# A nanobody against a Streptomyces killer toxin-like crystallin domain

The nanobody covers a stretch near the target's N-terminus, a loop bearing aromatic residues and an aspartate, and a largely hydrophobic patch beside the C-terminus. The target is an actinomycete protein containing a Streptomyces killer toxin-like beta/gamma crystallin domain. All structures and binding outcomes here are computed, and none comes from an assay.

Target sequence: MSLTKSRRRKTLQLTGTALGALVLTVATSGAAQANPMQAECSTTGAYGYVYSDWYGSDTRIDFSMTFTDMLADGHHVRARLVTTDVNNVRKNWPWHYNYGGNNTSVDVNSYATNSSGIFNWGIQVARYEGDTYLNSCTNWIV

Starting nanobody: QVQLVESGGGLVQAGGSLRLSCAASGSIFYSASMGWYRQAPGKQRELVAAILRNGKIYYADSVKGRFTLSRDNAKNTVYLQMNSLKPEDTAVYYCNVRSSYNYWGQGTQVTVSS

Folding the sequences together gives this model.
């Protein structure tokens, strides 16, 4: 997308015997901001993304998610879909796990349903030692 | 390429009305959902109203009964009629079109003074 803000050019005024005016016009236009139907995020030691071509259902999203362990430290990586409903209420969906270690990825093809509708969605990627939280990132489609 | 042209924002006193328009150009209108999101300073962008491809319309609870979303398919345009405006409706309002991409307009400011 090209977001162009117009700026009105200043009219120059000359005092004395010369009369000159510069009339400035500014045009604005641009394509809509076009973002992929994908959200991704990175944190220390993990990366993930979620994709959907969802645009035709009000209560269901079908999604593909991939998340990657990026550290050789024995901790595992989790990822989950996150969504918001018509009133912007967040729901965290069940975790998926990667115990495969450094440079491994897990792919998930699944779906989520919410009778209150699904109007935004994204991914949370997190690192854990057992059940102990270490770090995470969250990002939404933009 | 899709273009979204938003209009109708402005300054209005509480209790007043505004009508937002979003004209879409491109070949995606009938295959997409369309609607309006808004973002107030310091807040996350939130859904206001959306019309889905099948024609079903959703409203956030905060605007039900006050806002009406409609669509003119011949003009590829959606309208948001905003009545009984409150100061908490103050935000930048963004047209959103969802198809193979998530399309956003540039945003139009709505300011409701008390």
């Amino acid at each position: 997308m090209s977001l162009t803000k117009s700026r009105r050019r200043k009219t120059l005024q000359l005092t004395g015997t010369a009369l000159g005016a510069l009339v400035l016009t500014v045009a604005t236009s641009g394509a809509a901001q076009a973002n992929p139907m994908q959200a991704e995020c990175s944190t220390t030691g993990a990366y993930g993304y979620v994709y959907s071509d969802w645009y035709g259902s009000d209560t269901r999203i079908d999604f593909s998610m991939t998340f990657t362990d990026m550290l050789a430290d024995g901790h595992h990586v989790r990822a989950r879909l996150v969504t918001t409903d018509v009133n912007n209420v967040r729901k965290n969906w069940p975790w998926h796990y990667n115990y495969g270690g450094n440079n491994t990825s897990v792919d998930v093809n699944s779906y989520a349903t919410n009778s209150s509708g699904i109007f935004n969605w994204g991914i949370q990627v997190a690192r854990y030692e057992g059940d102990t939280y270490l770090n995470s990132c969250t990002n939404w489609i933009v | 390429q899709v273009q979204l042209v938003e209009s109708g924002g402005g300054l209005v006193q509480a209790g007043g009305s505004l009508r937002l328009s979003c004209a879409a150009s491109g070949s995606i209108f009938y295959s997409a959902s369309m609607g309006w999101y808004r973002q107030a300073p310091g807040k996350q962008r939130e859904l206001v109203a959306a019309i889905l491809r099948n024609g079903k319309i959703y409203y956030a609870d905060s605007v039900k009964g006050r806002f009406t979303l409609s669509r003119d398919n011949a003009k590829n345009t959606v309208y948001l009629q905003m009545n009984s405006l409150k100061p908490e409706d103050t935000a930048v309002y963004y047209c959103n079109v969802r198809s193979s991409y998530n399309y956003w307009g540039q945003g139009t400011q709505v300011t409701v003074s008390s």

Numbering is sequential along each chain, without an antibody scheme. Each step makes replacements in the parent sequence, the best binder so far.

## CDR3 and the target's chain ends

After N102Q in CDR3, does the binder hold the target more or less avidly? Prediction: more avidly, it seems. Both amides pair backbones with target Asn35 and lie against Met37. Glutamine adds a hydrogen bond to Asn35 and bonds to the backbone of Ile141 instead of Val142, so its extra reach probably suits this spot. N102Q enters the parent sequence.

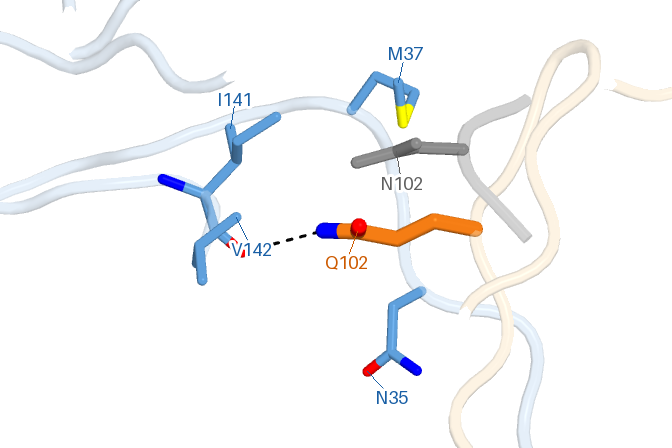
N102Q with target Asn35, Met37, Ile141 and Val142 in blue, the old side chain in gray and the new one in orange. Throughout, dashed lines are the polar contacts of just the one model drawn; the text follows the consensus of the predictions, so the two can differ.

## Around the target's aromatic and acidic loop

Would A32Y in CDR1 count as affinity-maturing? Prediction: no, it erodes affinity. Alanine has no lasting contact, whereas tyrosine lies along target Trp54 through Ser57 and bonds to the backbone of Ser57 and Asp58. Binder Arg53 loses target Tyr55, however, so the ring may displace better interactions.

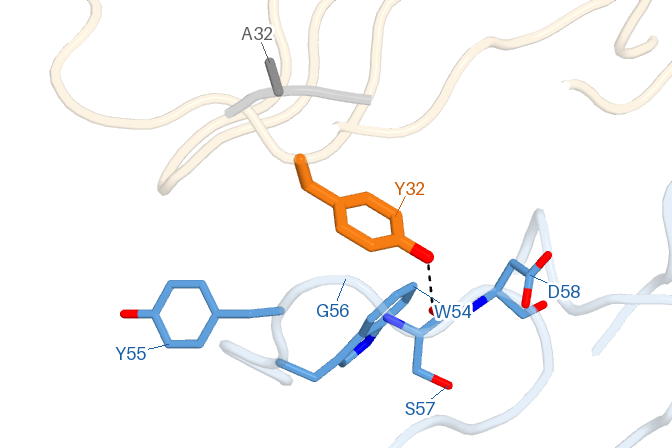
A32Y beside target Trp54 through Asp58.

Up, down or flat: binding after L52P and Y59H in CDR2, with S99Q in CDR3? Prediction: down. Proline keeps leucine's contact with target Asp58, and the other two positions stay peripheral. Binder Tyr58 and Gln102 lose hydrogen bonds to target Asp58 and Ile141, respectively. Proline may strain CDR2, but its effect is not isolated.

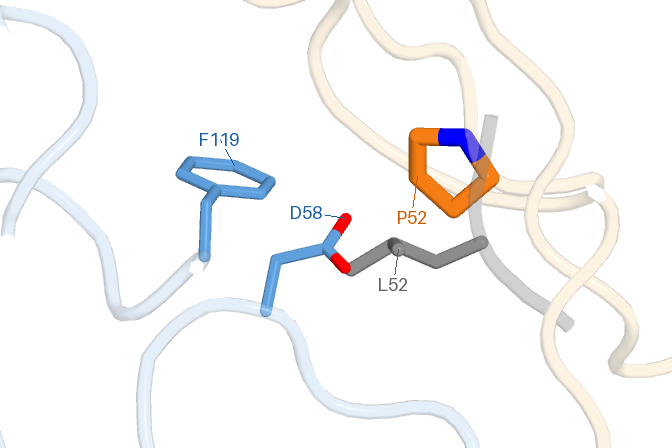
L52P near target Asp58 and Phe119.

Judge the variant with S33T in CDR1, K56R in CDR2 and Y103R in CDR3: does binding drop? Prediction: yes, steeply. Thr33 gains a hydrogen bond to target Asp58, but Arg56 lacks lysine's salt bridge to it. Arg103 trades tyrosine's packing along target Ala32 through Ala34 for a bond to the Gln33 backbone. Either loss could matter.

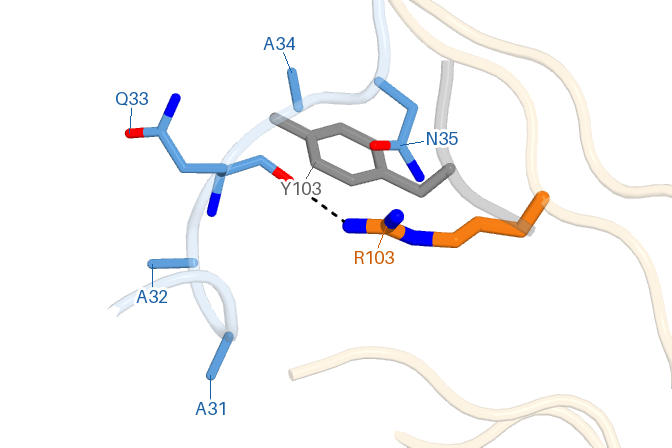
Y103R beside target Ala31 through Asn35.

Is there any binding benefit from S33T, S99F and Y103H? Prediction: none, the set is a liability. Thr33 meets target Trp54 more fully than serine, while Phe99 only grazes it. His103 keeps target Ala34 but lets go of Ala32 and Gln33, hinting that this alanine-rich stretch prefers tyrosine's larger ring.

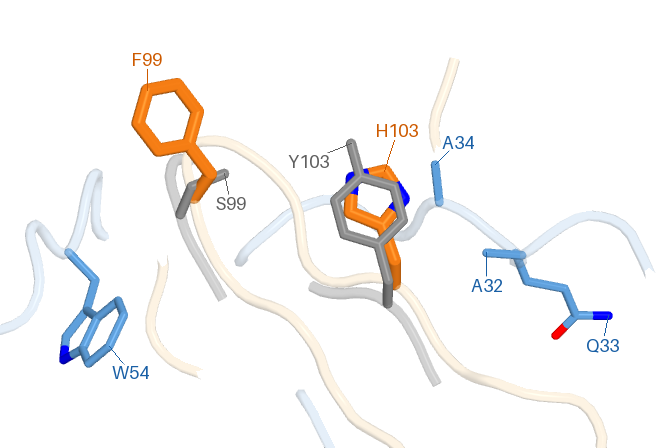
Y103H and S99F with target Ala32, Gln33, Ala34 and Trp54.

## The hydrophobic patch and its surroundings

Suppose Y30N in CDR1, Y58S in CDR2 and S100R in CDR3 were present. Would this be a poorer binder? Prediction: no, a better one. Positions 30 and 100 contribute little contact before or after. Ser58 gives up tyrosine's hydrogen bond to target Asp58, stays against Val86 and Phe119, and bonds to the Val86 backbone.

The nanobody shifts, bringing its Leu52 onto target Gly117 and Phe119, and its Arg53 backbone to Asp58. Less bulk at position 58 may permit this fit, though no replacement is tested alone. All three are carried forward.

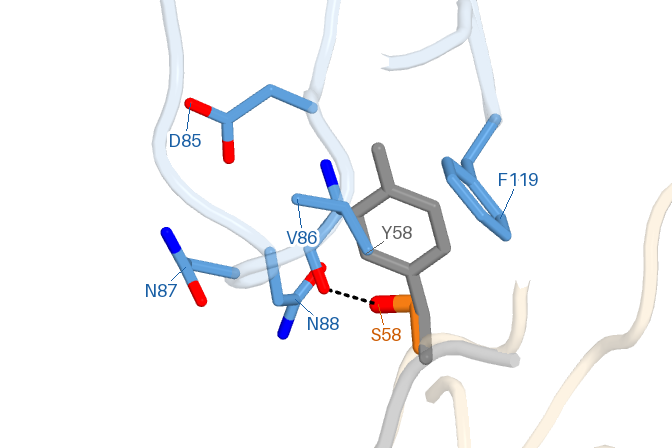
Y58S near target Val86 and Phe119, with the old binder laid onto the new pose.

With A32Y in this new parent sequence, is binding more or less avid? Prediction: less avid, it seems. The ring reaches target Tyr55, where alanine has no steady partner. That contact does not explain the decline, but tyrosine is now disfavored in both backgrounds.

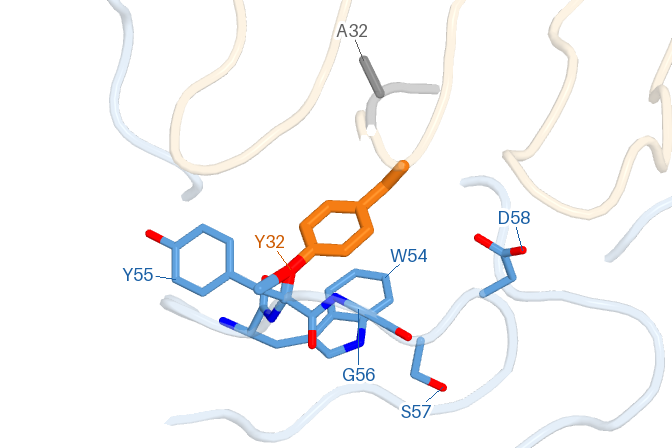
A32Y near target Trp54 through Asp58, with the old binder laid onto the new pose.

Would S33I, S58Y and R100S together mature affinity? Prediction: no, they erode it severely. Ile33 loses serine's faint touch on target Asp58, Ser100 gains hydrogen bonds to Tyr55, and Tyr58 lacks the bond to Val86. The binder moves, parting its Leu52 from target Gly117 and breaking its Arg53 salt bridge to Asp58. Bulk at position 58 is a plausible, unproven cause.

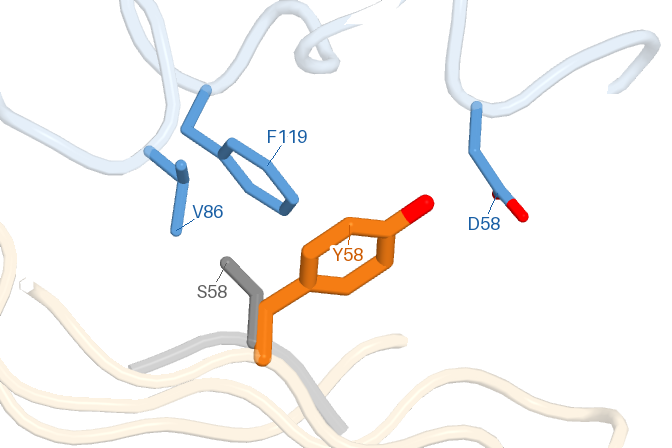
S58Y with target Asp58, Val86 and Phe119, the old binder laid onto the new pose.

## Where CDR2 and CDR3 meet the target

Does binding go up, down or stay flat after R53H in CDR2, with R98S and Y103I in CDR3? Prediction: far down. His53 keeps its backbone bond to target Asp58 but loses the salt bridge. Ser98 touches target Tyr55 in place of Met37, Val142 and the Phe119 backbone, and Ile103 merely brushes Ala32. The pose shifts, and the blame cannot be divided.

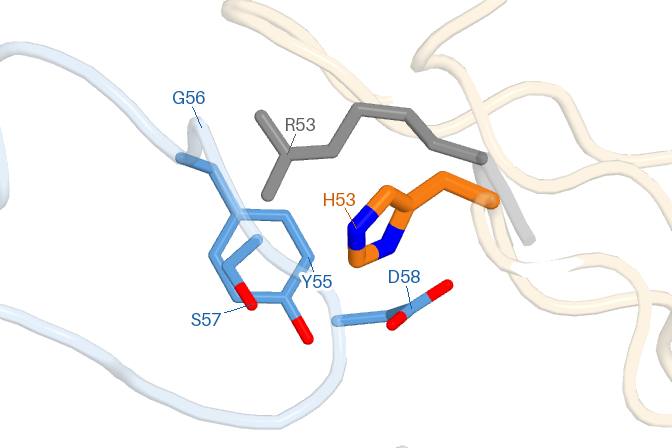
R53H beside target Tyr55 through Asp58.

Consider L52T, R53S and N54S, all in CDR2: does binding drop? Prediction: yes, sharply. Thr52 and Ser54 each add a hydrogen bond to target Asp58. Yet threonine gives up leucine's contacts with target Gly117 and Phe119, and Ser53 loses the salt bridge. Small polar groups apparently cannot make up for that packing and charge.

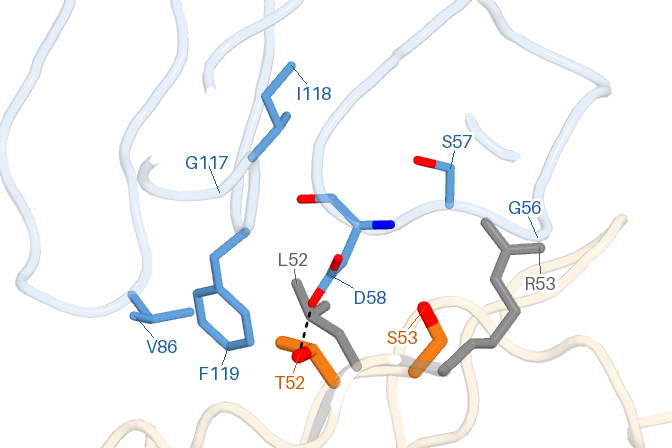
L52T and R53S near target Asp58, Gly117 and Phe119.

Does R100N in CDR3 bring any binding benefit? Prediction: no benefit, no harm. Arginine only skims target Met37 and Tyr55, and asparagine skims Tyr55 alone, so the charge seems dispensable here. The parent sequence keeps arginine.

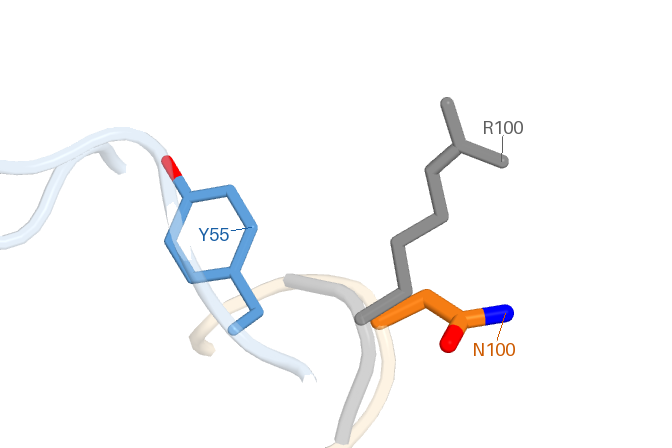
R100N near target Tyr55, with the old binder laid onto the new pose.

Suppose R53Q were present alone. Would the nanobody bind more poorly? Prediction: yes. Its backbone still bonds to target Asp58, but neutral glutamine loses arginine's packing and salt bridge there. A long, positive side chain appears to suit this acidic loop.

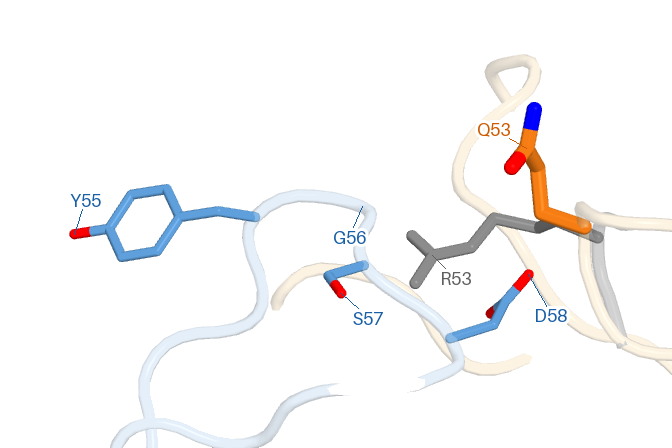
R53Q beside target Tyr55 through Asp58.

After R98L in CDR3, is the target bound more or less avidly? Prediction: much less avidly. Arginine rests against target Met37 and Val142 while donating a hydrogen bond to the Phe119 backbone. Leucine's side chain cannot donate one and scarcely reaches Met37. The pose changes and CDR2 loses contacts too, suggesting that arginine anchors the whole arrangement.

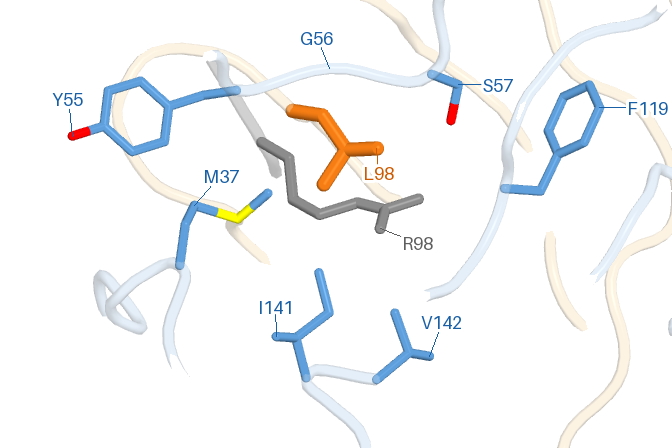
R98L with target Met37, Phe119 and Val142.

## CDR2 and its far edge

Is Y59K in CDR2 an affinity-maturing replacement? Prediction: no, affinity falls a long way. Tyrosine lightly touches target Val86 and Asn88, and lysine has no stable contact. Such a small direct loss explains little. Binder Leu52 also leaves target Gly117, so the ring may help hold CDR2 in shape.

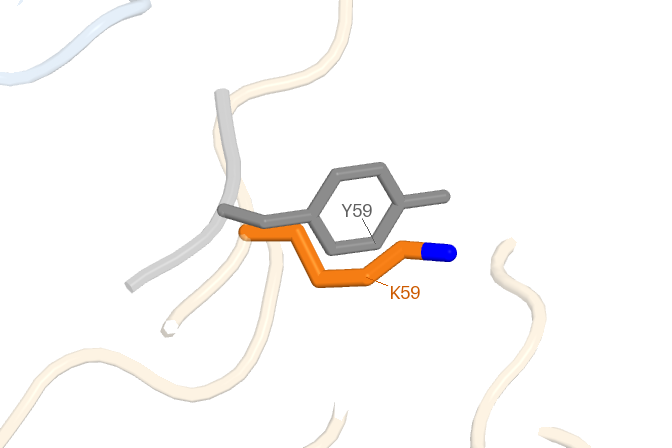
Y59K, with no target residue close enough to be drawn.

Up, down or flat: binding after N54S and K56P in CDR2, with S99D in CDR3? Prediction: up. Ser54 keeps asparagine's backbone bond to target Asp58 and adds another hydrogen bond. Pro56 trades lysine's contacts with target Ser115 and Ser116 for Phe119, while position 99 stays marginal. Binder Leu52 also gains target Ile118. All three join the parent sequence, sharing the credit.

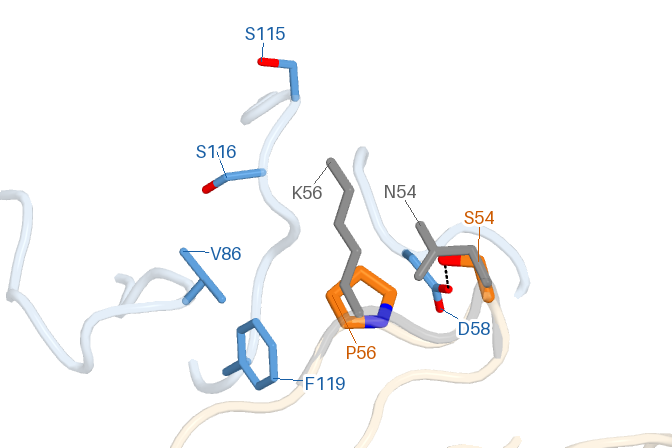
K56P and N54S with target Asp58, Ser115, Ser116 and Phe119.

Take the reversal, P56K: does binding drop? Prediction: no, it holds steady. Position 56 moves from target Phe119 back to Ser116, and binder Leu52 loses target Ile118. The preceding gain therefore seems not to need proline, pointing toward N54S, S99D or both. Proline stays in the parent sequence.

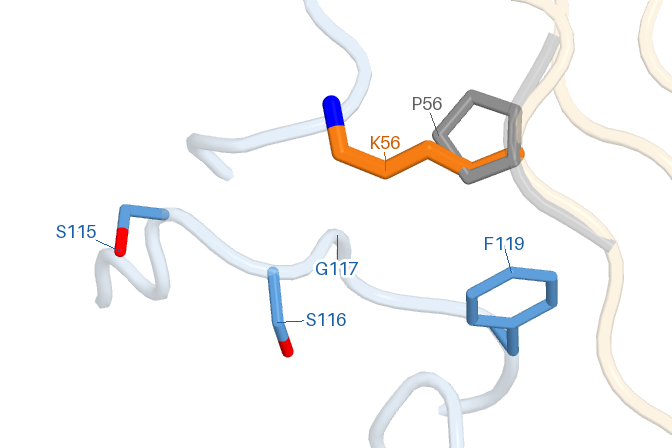
P56K near target Ser116 and Phe119, with the old binder laid onto the new pose.

Any binding benefit from S58A in CDR2? Prediction: neither benefit nor harm. Alanine loses the hydrogen bond to the target's Val86 backbone but still nestles against Val86 and Phe119. Small size probably matters more than the hydroxyl. Serine is retained.

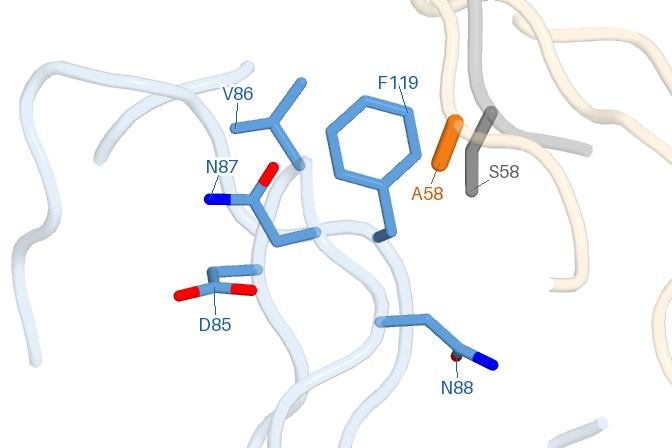
S58A beside target Val86 and Phe119.

## What this surface asks of a binder

The best design carries Y30N, N54S, K56P, Y58S, S99D, S100R and N102Q. It is predicted to bind far better than the starting nanobody, with a confidently modelled interface.

Final nanobody: QVQLVESGGGLVQAGGSLRLSCAASGSIFNSASMGWYRQAPGKQRELVAAILRSGPISYADSVKGRFTLSRDNAKNTVYLQMNSLKPEDTAVYYCNVRDRYQYWGQGTQVTVSS

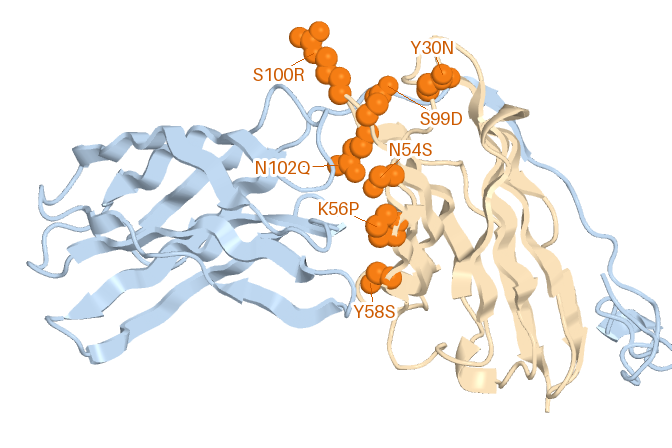
The final complex, with the target pale blue, the binder pale orange and side chains that differ from the start as orange spheres.

In CDR3, the predictions favor Arg98, whose long donor side chain links target Met37 and the Phe119 backbone, and Gln102, which bridges target Asn35 and Ile141. They lean toward Tyr103 along target Ala32 through Ala34, although it is only ever replaced alongside other residues.

In CDR2, they favor Arg53 at the target's acidic loop, where it finally bonds to the Tyr55 backbone and, through its own backbone, to Asp58. Tyr59 is favored despite its faint contacts. Grouped replacements suggest hydrophobic Leu52 against target Phe119, Ser54 bonding to Asp58, and a small residue at binder position 58. Position 56 accepts proline or lysine, and position 100 arginine or asparagine.

The predictions argue against tyrosine at binder position 32, lysine at 59, losing either Arg53 or Arg98, and giving up established packing merely to add hydrogen bonds.